# Side-chain swaps in a minibinder against a bacterial DUF3892 domain-containing protein

Target sequence: MAVRIICINKSEGYHENPHEAVSYYGWENEMTKERGRTDRVTMVKFMKEGGSAYVTDRFEKKVYCQVKKSSRGTEFLQTTSDGRLTNNLLELLECR

Starting binder sequence: QQDAFRAILREAVRAFRRMRRGRRGSDREAFRVFRRVTRALDRQLDRIRDRRRRKRYERRYERAKSRLQTAFLKAADPADRRD

The predicted pose of the binder on its target:
Amino acid sequence: MAVRIICINKSEGYHENPHEAVSYYGWENEMTKERGRTDRVTMVKFMKEGGSAYVTDRFEKKVYCQVKKSSRGTEFLQTTSDGRLTNNLLELLECR
Amino acid sequence: QQDAFRAILREAVRAFRRMRRGRRGSDREAFRVFRRVTRALDRQLDRIRDRRRRKRYERRYERAKSRLQTAFLKAADPADRRD
């Protein structure tokens, strides 16, 4: 089961790791097109409980997320492509 | 048996409503119910030995899990929570 991440919300201020700035992930249910927004902490827990999330790149390919941890212990989602970490989530527009 | 399936889903809806209302301890409860419901659906699917019936129920369960997943994530949105 997977949700598509379509936008993010960033908190203001300095963040040593830019992924720590993401406060919310906006998502879409692919089957129903229903949309929602979920805070980072809950999204991380969702992933740990067996949830799956991805973004669509500019070529309409799915790029899946995984949970990562900063040096300060903050957990966040980050995309992976071909076994390498990528920053596709940070390139998304702000959720309205 | 659809009655067991419906009861499992009703349990999840109640837990998600409590989380949406911000009740104490409700986040942990909602995660436990989400996991339990998902495992229960998988167990019911495993009990179906007929290949054609299993494939039919698998599609129904996949759709139900997708709806359950988004209902859970939507209930966790602080902007949608109520007192």

All structures and effects described here are model predictions, and none has been checked by experiment.

## K65F + F72V

In the binder's third helix, K65 lies against target M1 and F72 against target F46. Together, the swaps are expected to enhance affinity. F65 only grazes target M1 and G50, while V72 keeps the F46 contact. In the second helix, binder F31 now reaches target F46, and binder F34 reaches target G50 and G51. The smaller valine may let that helix settle closer, though neither swap is tested alone. This design becomes the template, the running best on which further swaps are made.

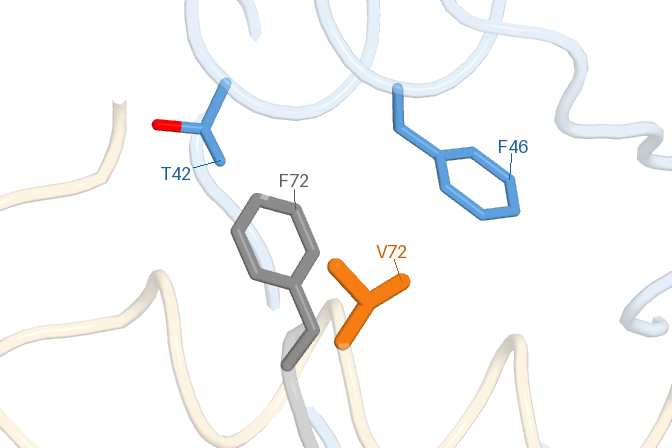
F72V near target T42 and F46, with the old side chain gray, the new one orange and target residues blue. Here and below, any dashes link polar atoms that lie close in one sampled model; the discussion ignores those that don't recur across predictions.

## T70R

Binder T70, in the third helix, touches target W27 and E34 and hydrogen-bonds to N29. Computed binding goes down sharply, and the model cannot place the variant reliably. Arginine might pair with E34, but it is probably too long for the space threonine fills. The template keeps T70.

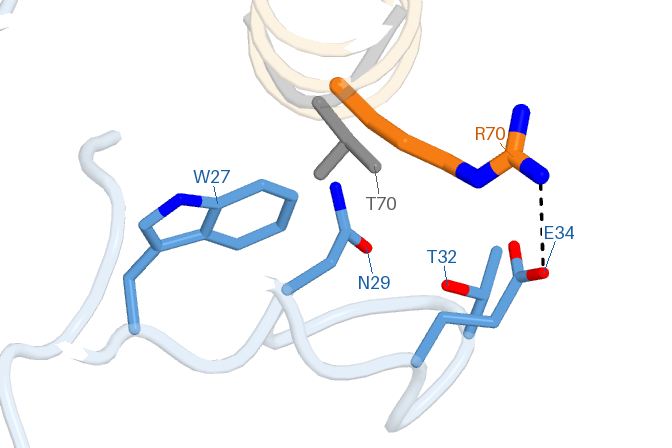
T70R with target W27, N29, T32 and E34.

## F31Y + Y61I

Binder F31 rests against target T42, K45, F46 and E49, while binder Y61, in the third helix, has no consistent contact. The predicted effect is strongly negative, with no dependable pose, and both swaps are dropped. The added hydroxyl at 31 may be hard to bury, or losing the ring at 61 may disturb the binder's fold.

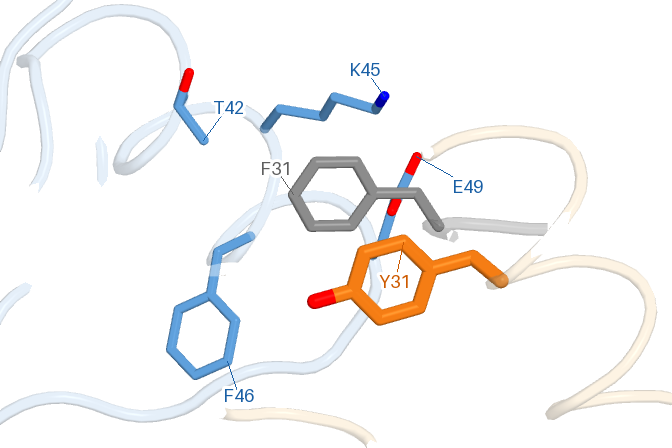
F31Y beside target T42, K45, F46 and E49.

## E62A + L73F

Both positions lie in the binder's third helix, E62 against target M1 and L73 against target V3, W27 and F46. The pair is expected to reduce affinity greatly and is discarded. The binding mode becomes uncertain. A rigid phenyl ring may not fit the hydrophobic site that holds leucine, although trimming E62 could also contribute.

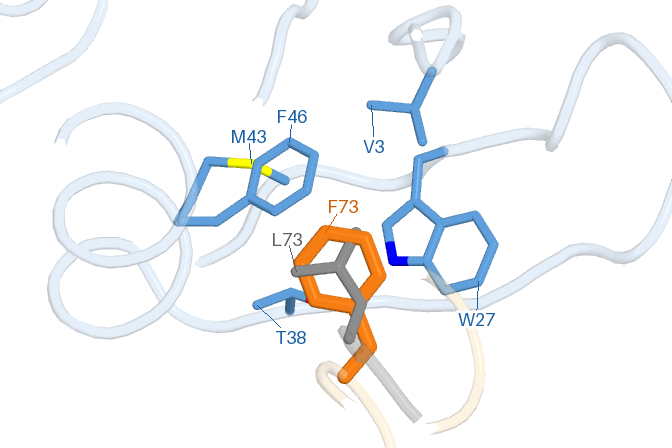
L73F among target V3, W27, T38, M43 and F46.

## R35H + L73W

Binder R35, in the second helix, forms a salt bridge with target E49, and binder L73 contacts target V3, W27 and F46. Computed binding goes down steeply, leaving no well-defined complex and no change of template. Histidine, shorter and mostly neutral, is unlikely to keep the salt bridge, and tryptophan may overfill the leucine site.

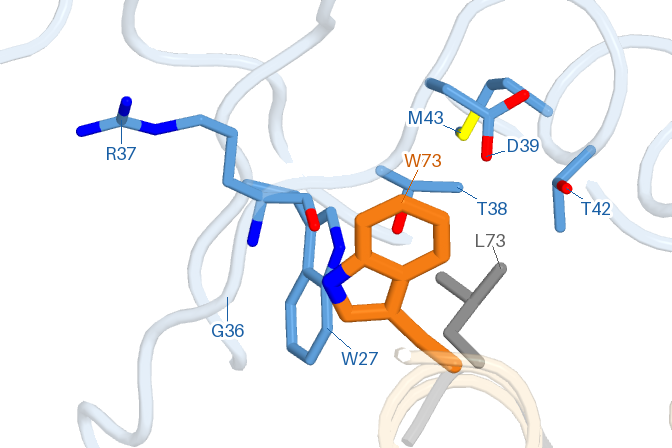
L73W, overlaid on the earlier design's pose, with target W27, G36, R37, T38, D39, T42 and M43.

## R63N + L73F + K74F

Along the binder's third helix, R63 touches target M31 and L73 occupies its hydrophobic site. Binder K74 lies against target W27 and E34, salt-bridging to E34 and hydrogen-bonding to the backbone of target R35. This round has a large negative predicted effect and is not carried forward. No reliable pose emerges. Crowding at 73 is again plausible, but the altered contacts at 63 and 74 could also matter.

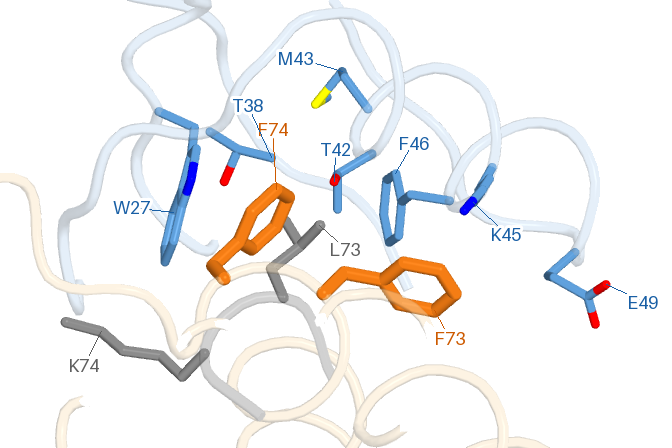
K74F and L73F, shown with target W27, T38, T42, M43, K45, F46 and E49.

## S66L

Binder S66, in the third helix, hydrogen-bonds to target N29. With leucine here, computed binding goes up. L66 gives up the hydrogen bonding but lies against target M1, A2, V3, N29 and M31. This patch is mostly nonpolar, so covering it probably repays the lost polar interaction. The swap joins the template.

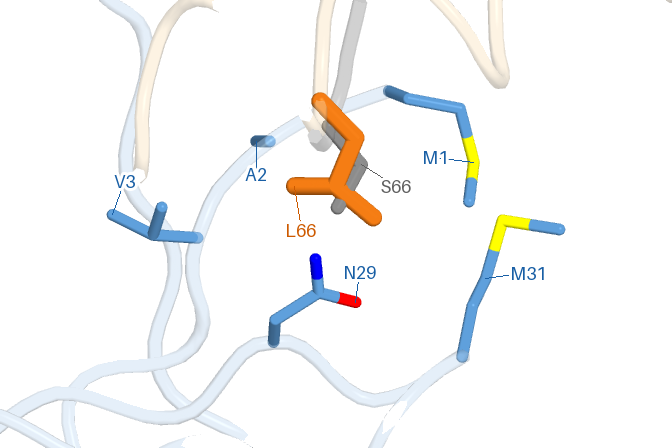
S66L against target M1, A2, V3, N29 and M31.

## R35Q + E62R + L73R

In the template, binder R35 salt-bridges to target E49, binder E62 touches target M1, and binder L73 meets target V3, W27, T38 and F46. The combination is expected to reduce affinity severely and is set aside. Its placement is uncertain. Arginine at 73 would put a charge in a hydrophobic site and glutamine at 35 cannot form a salt bridge, but their effects cannot be separated from that of E62R.

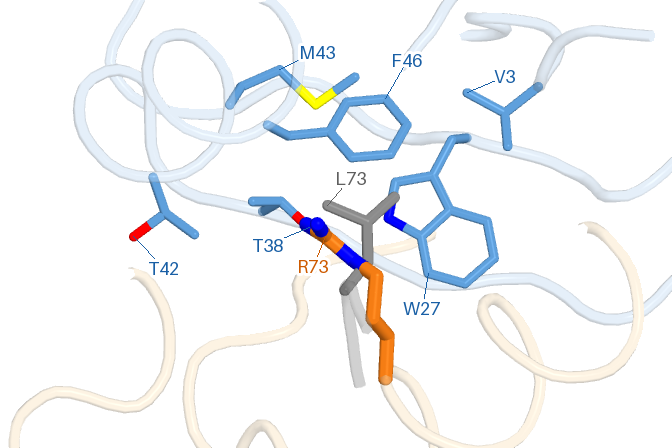
L73R, superposed on the earlier design's pose, with target V3, W27, T38, T42, M43 and F46.

## D27T + F31P

In the binder's second helix, D27 pairs with the charge of target K45, and F31 covers target T42, K45, F46 and E49. The predicted effect is heavily negative, so the template stands. The model finds no convincing complex. Proline is the likelier cause, since it removes the aromatic ring and tends to break helices, though D27T also removes a charge pair.

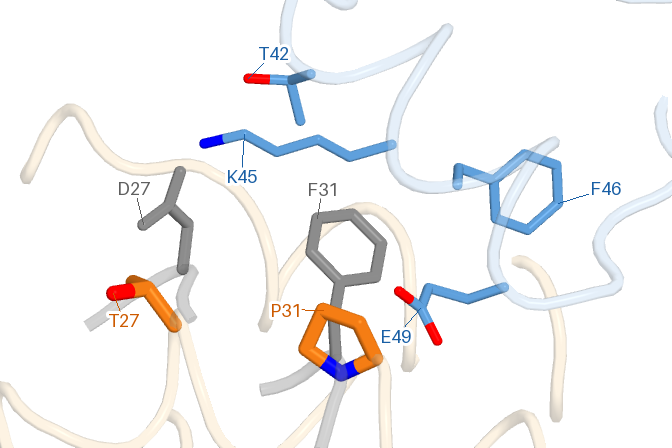
F31P and D27T near target T42, K45, F46 and E49.

## F34M

Binder F34, in the second helix, sits against target E49, G50 and G51. Computed binding goes far down, and the pose is no longer well determined. Glycines leave the backbone exposed, which probably suits a flat, rigid ring better than flexible methionine. F34 stays.

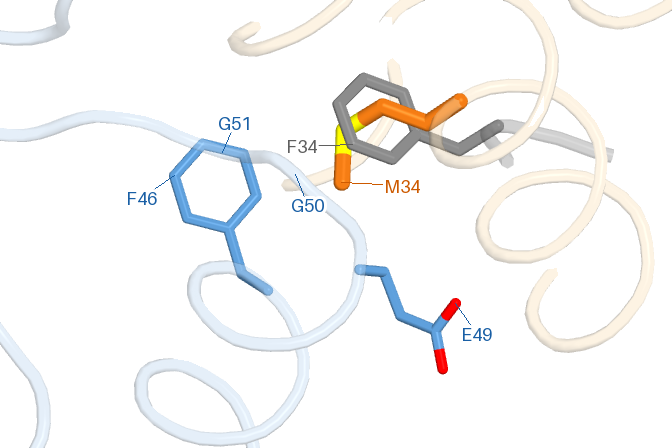
F34M with target F46, E49, G50 and G51.

## D77T

Binder D77, in the loop after the third helix, only brushes target R37. The swap is expected to enhance affinity, and it enters the template. T77 lightly touches target R37 and T38, contacts too faint to explain the gain.

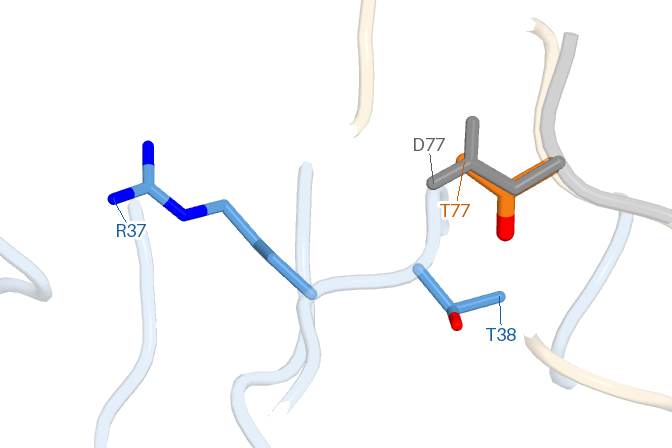
D77T beside target R37 and T38.

## D27K

Binder D27 forms a salt bridge with target K45. Reversing its charge leaves computed binding essentially level. K27 instead touches and hydrogen-bonds to target T42, so the salt bridge appears replaceable. The template retains D27.

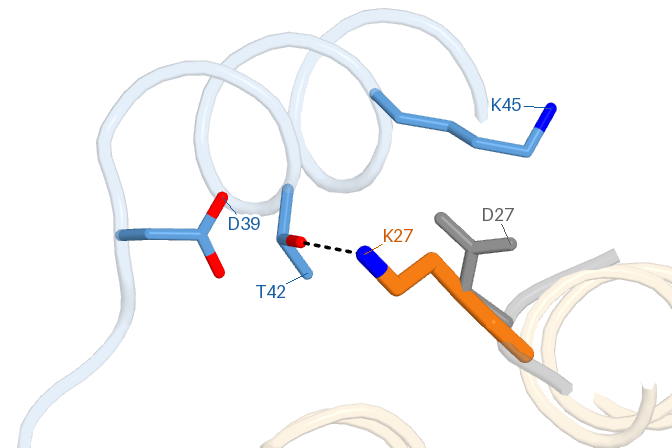
D27K with target D39, T42 and K45.

## K74L

Binder K74 lies against target W27 and makes a salt bridge with E34. The predicted effect is neutral, and the swap is not kept. L74 loses E34 but still meets W27, suggesting that nonpolar contact with the tryptophan serves about as well without the charge pair.

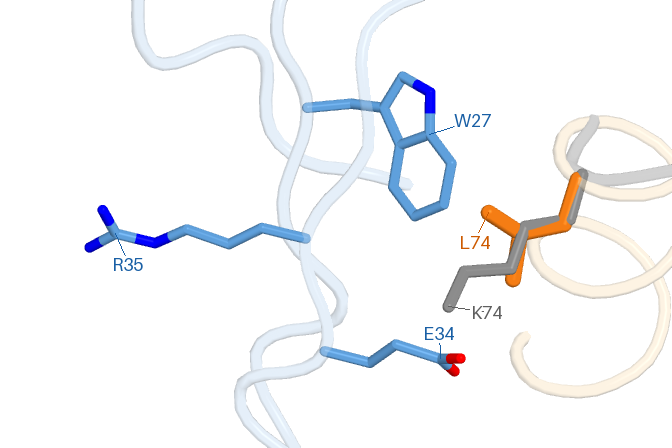
K74L near target W27, E34 and R35.

## Q1N + A7R

Neither binder Q1, at the N-terminus, nor binder A7, in the first helix, engages the target consistently. No appreciable change in affinity is expected. The new side chains also stay clear of the interface, which probably explains this, and neither is adopted.

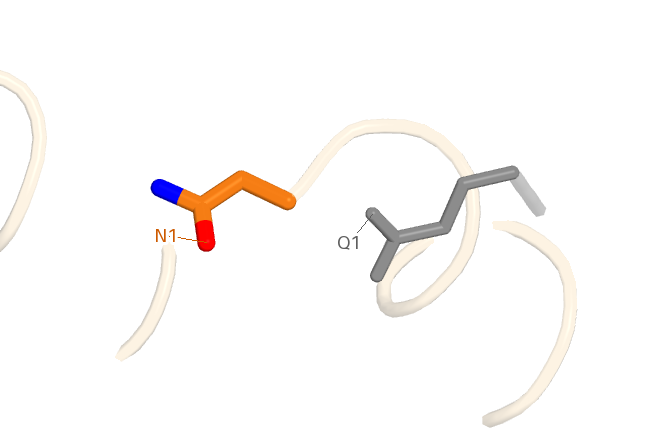
Q1N, with the old binder overlaid on the new pose and no target residue near enough to draw.

## V37A + A76L + T77E

Binder V37, in the second helix, has no regular target contact. Binder A76, ending the third helix, grazes target T42, and binder T77 grazes target R37 and T38. Computed binding goes up substantially, and this design becomes the template.

L76 now rests firmly against target T42, E77 skims target W27, G36 and R37, and binder A37 remains off the interface. Binder R35 gains close contact with target E49, while binder R81 approaches the like-charged target R37. The salt bridge from binder D27 to target K45 is lost, as are the contacts of binder F31 with target T42 and binder L73 with target T38. Leucine may fill a gap, and glutamate may suit the nearby positive charge, but no swap can be credited individually.

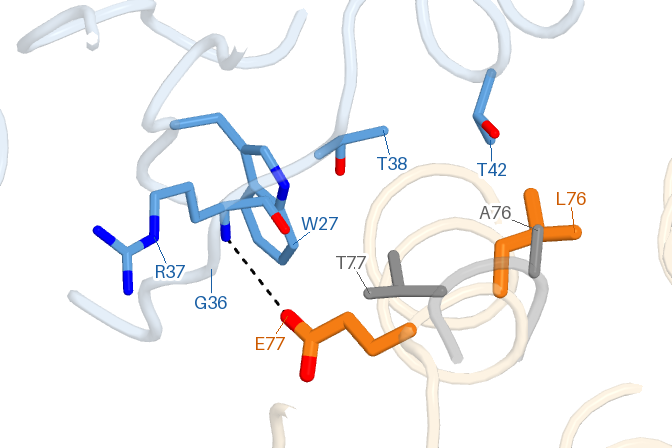
T77E and A76L with target W27, G36, R37, T38 and T42.

## Q1N

Binder Q1 still makes no lasting contact with the target. The predicted effect of shortening it is negligible. N1 is equally uninvolved, consistent with a terminus away from the site, and Q1 remains.

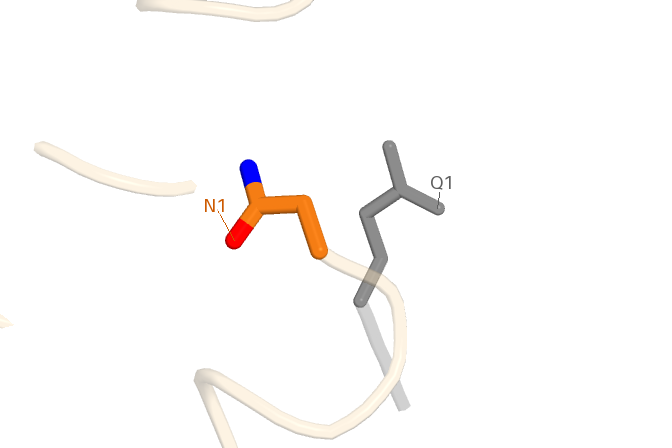
Q1N, with no target residue within drawing range.

## L45Y + K74L

Binder L45, in the second helix, lies outside the interface. Binder K74 touches target W27 and E34 and hydrogen-bonds to the backbone of target R35. Computed binding hardly moves, and the template is unchanged. Y45 finds no stable partner on the target and L74 keeps only W27, again suggesting that the lysine's polar contacts are dispensable.

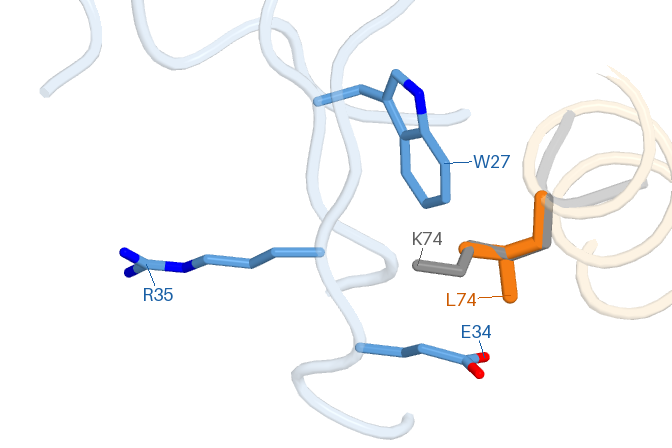
K74L alongside target W27, E34 and R35.

## The best design and what the predictions favor

The best design carries V37A + K65F + S66L + F72V + A76L + D77E relative to the start. Its modelled interface is well defined, and its predicted binding is much stronger.

Final binder sequence: QQDAFRAILREAVRAFRRMRRGRRGSDREAFRVFRRATRALDRQLDRIRDRRRRKRYERRYERAFLRLQTAVLKALEPADRRD

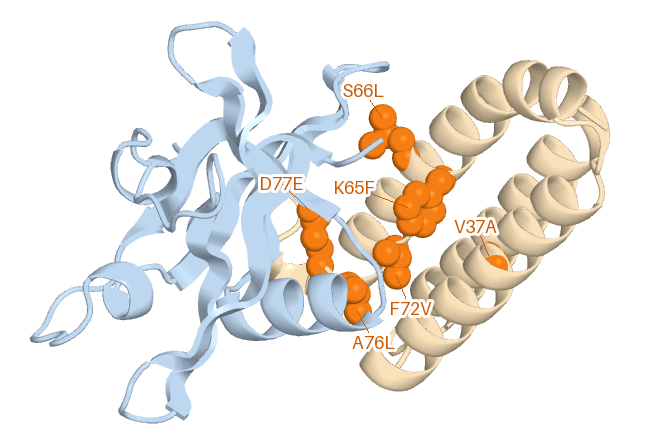
The final complex, with the target pale blue, the binder pale orange and side chains that differ from the start as orange spheres.

The predictions favor a largely hydrophobic face built from the binder's second and third helices. On the second, phenylalanines at 31 and 34 cover the target stretch from K45 to G51, and arginine at 35 pairs with target E49. On the third, they favor leucine at 66 over the target's nonpolar N-terminus and M31, compact threonine at 70 beside target W27, and leucine at 73 among target V3, W27 and F46. Valine at 72 against target F46, leucine at 76 against target T42, phenylalanine at 65 and glutamate at 77 are supported only in combinations. Binder position 27 tolerates either charge, and 74 accepts lysine or leucine.

The clearest swaps to avoid are arginine at 70 and methionine at 34, each of which sharply lowers predicted binding on its own. Aromatic or charged residues at 73, tyrosine or proline at 31, and loss of the arginine at 35 are also disfavored, although each is tested only alongside other swaps.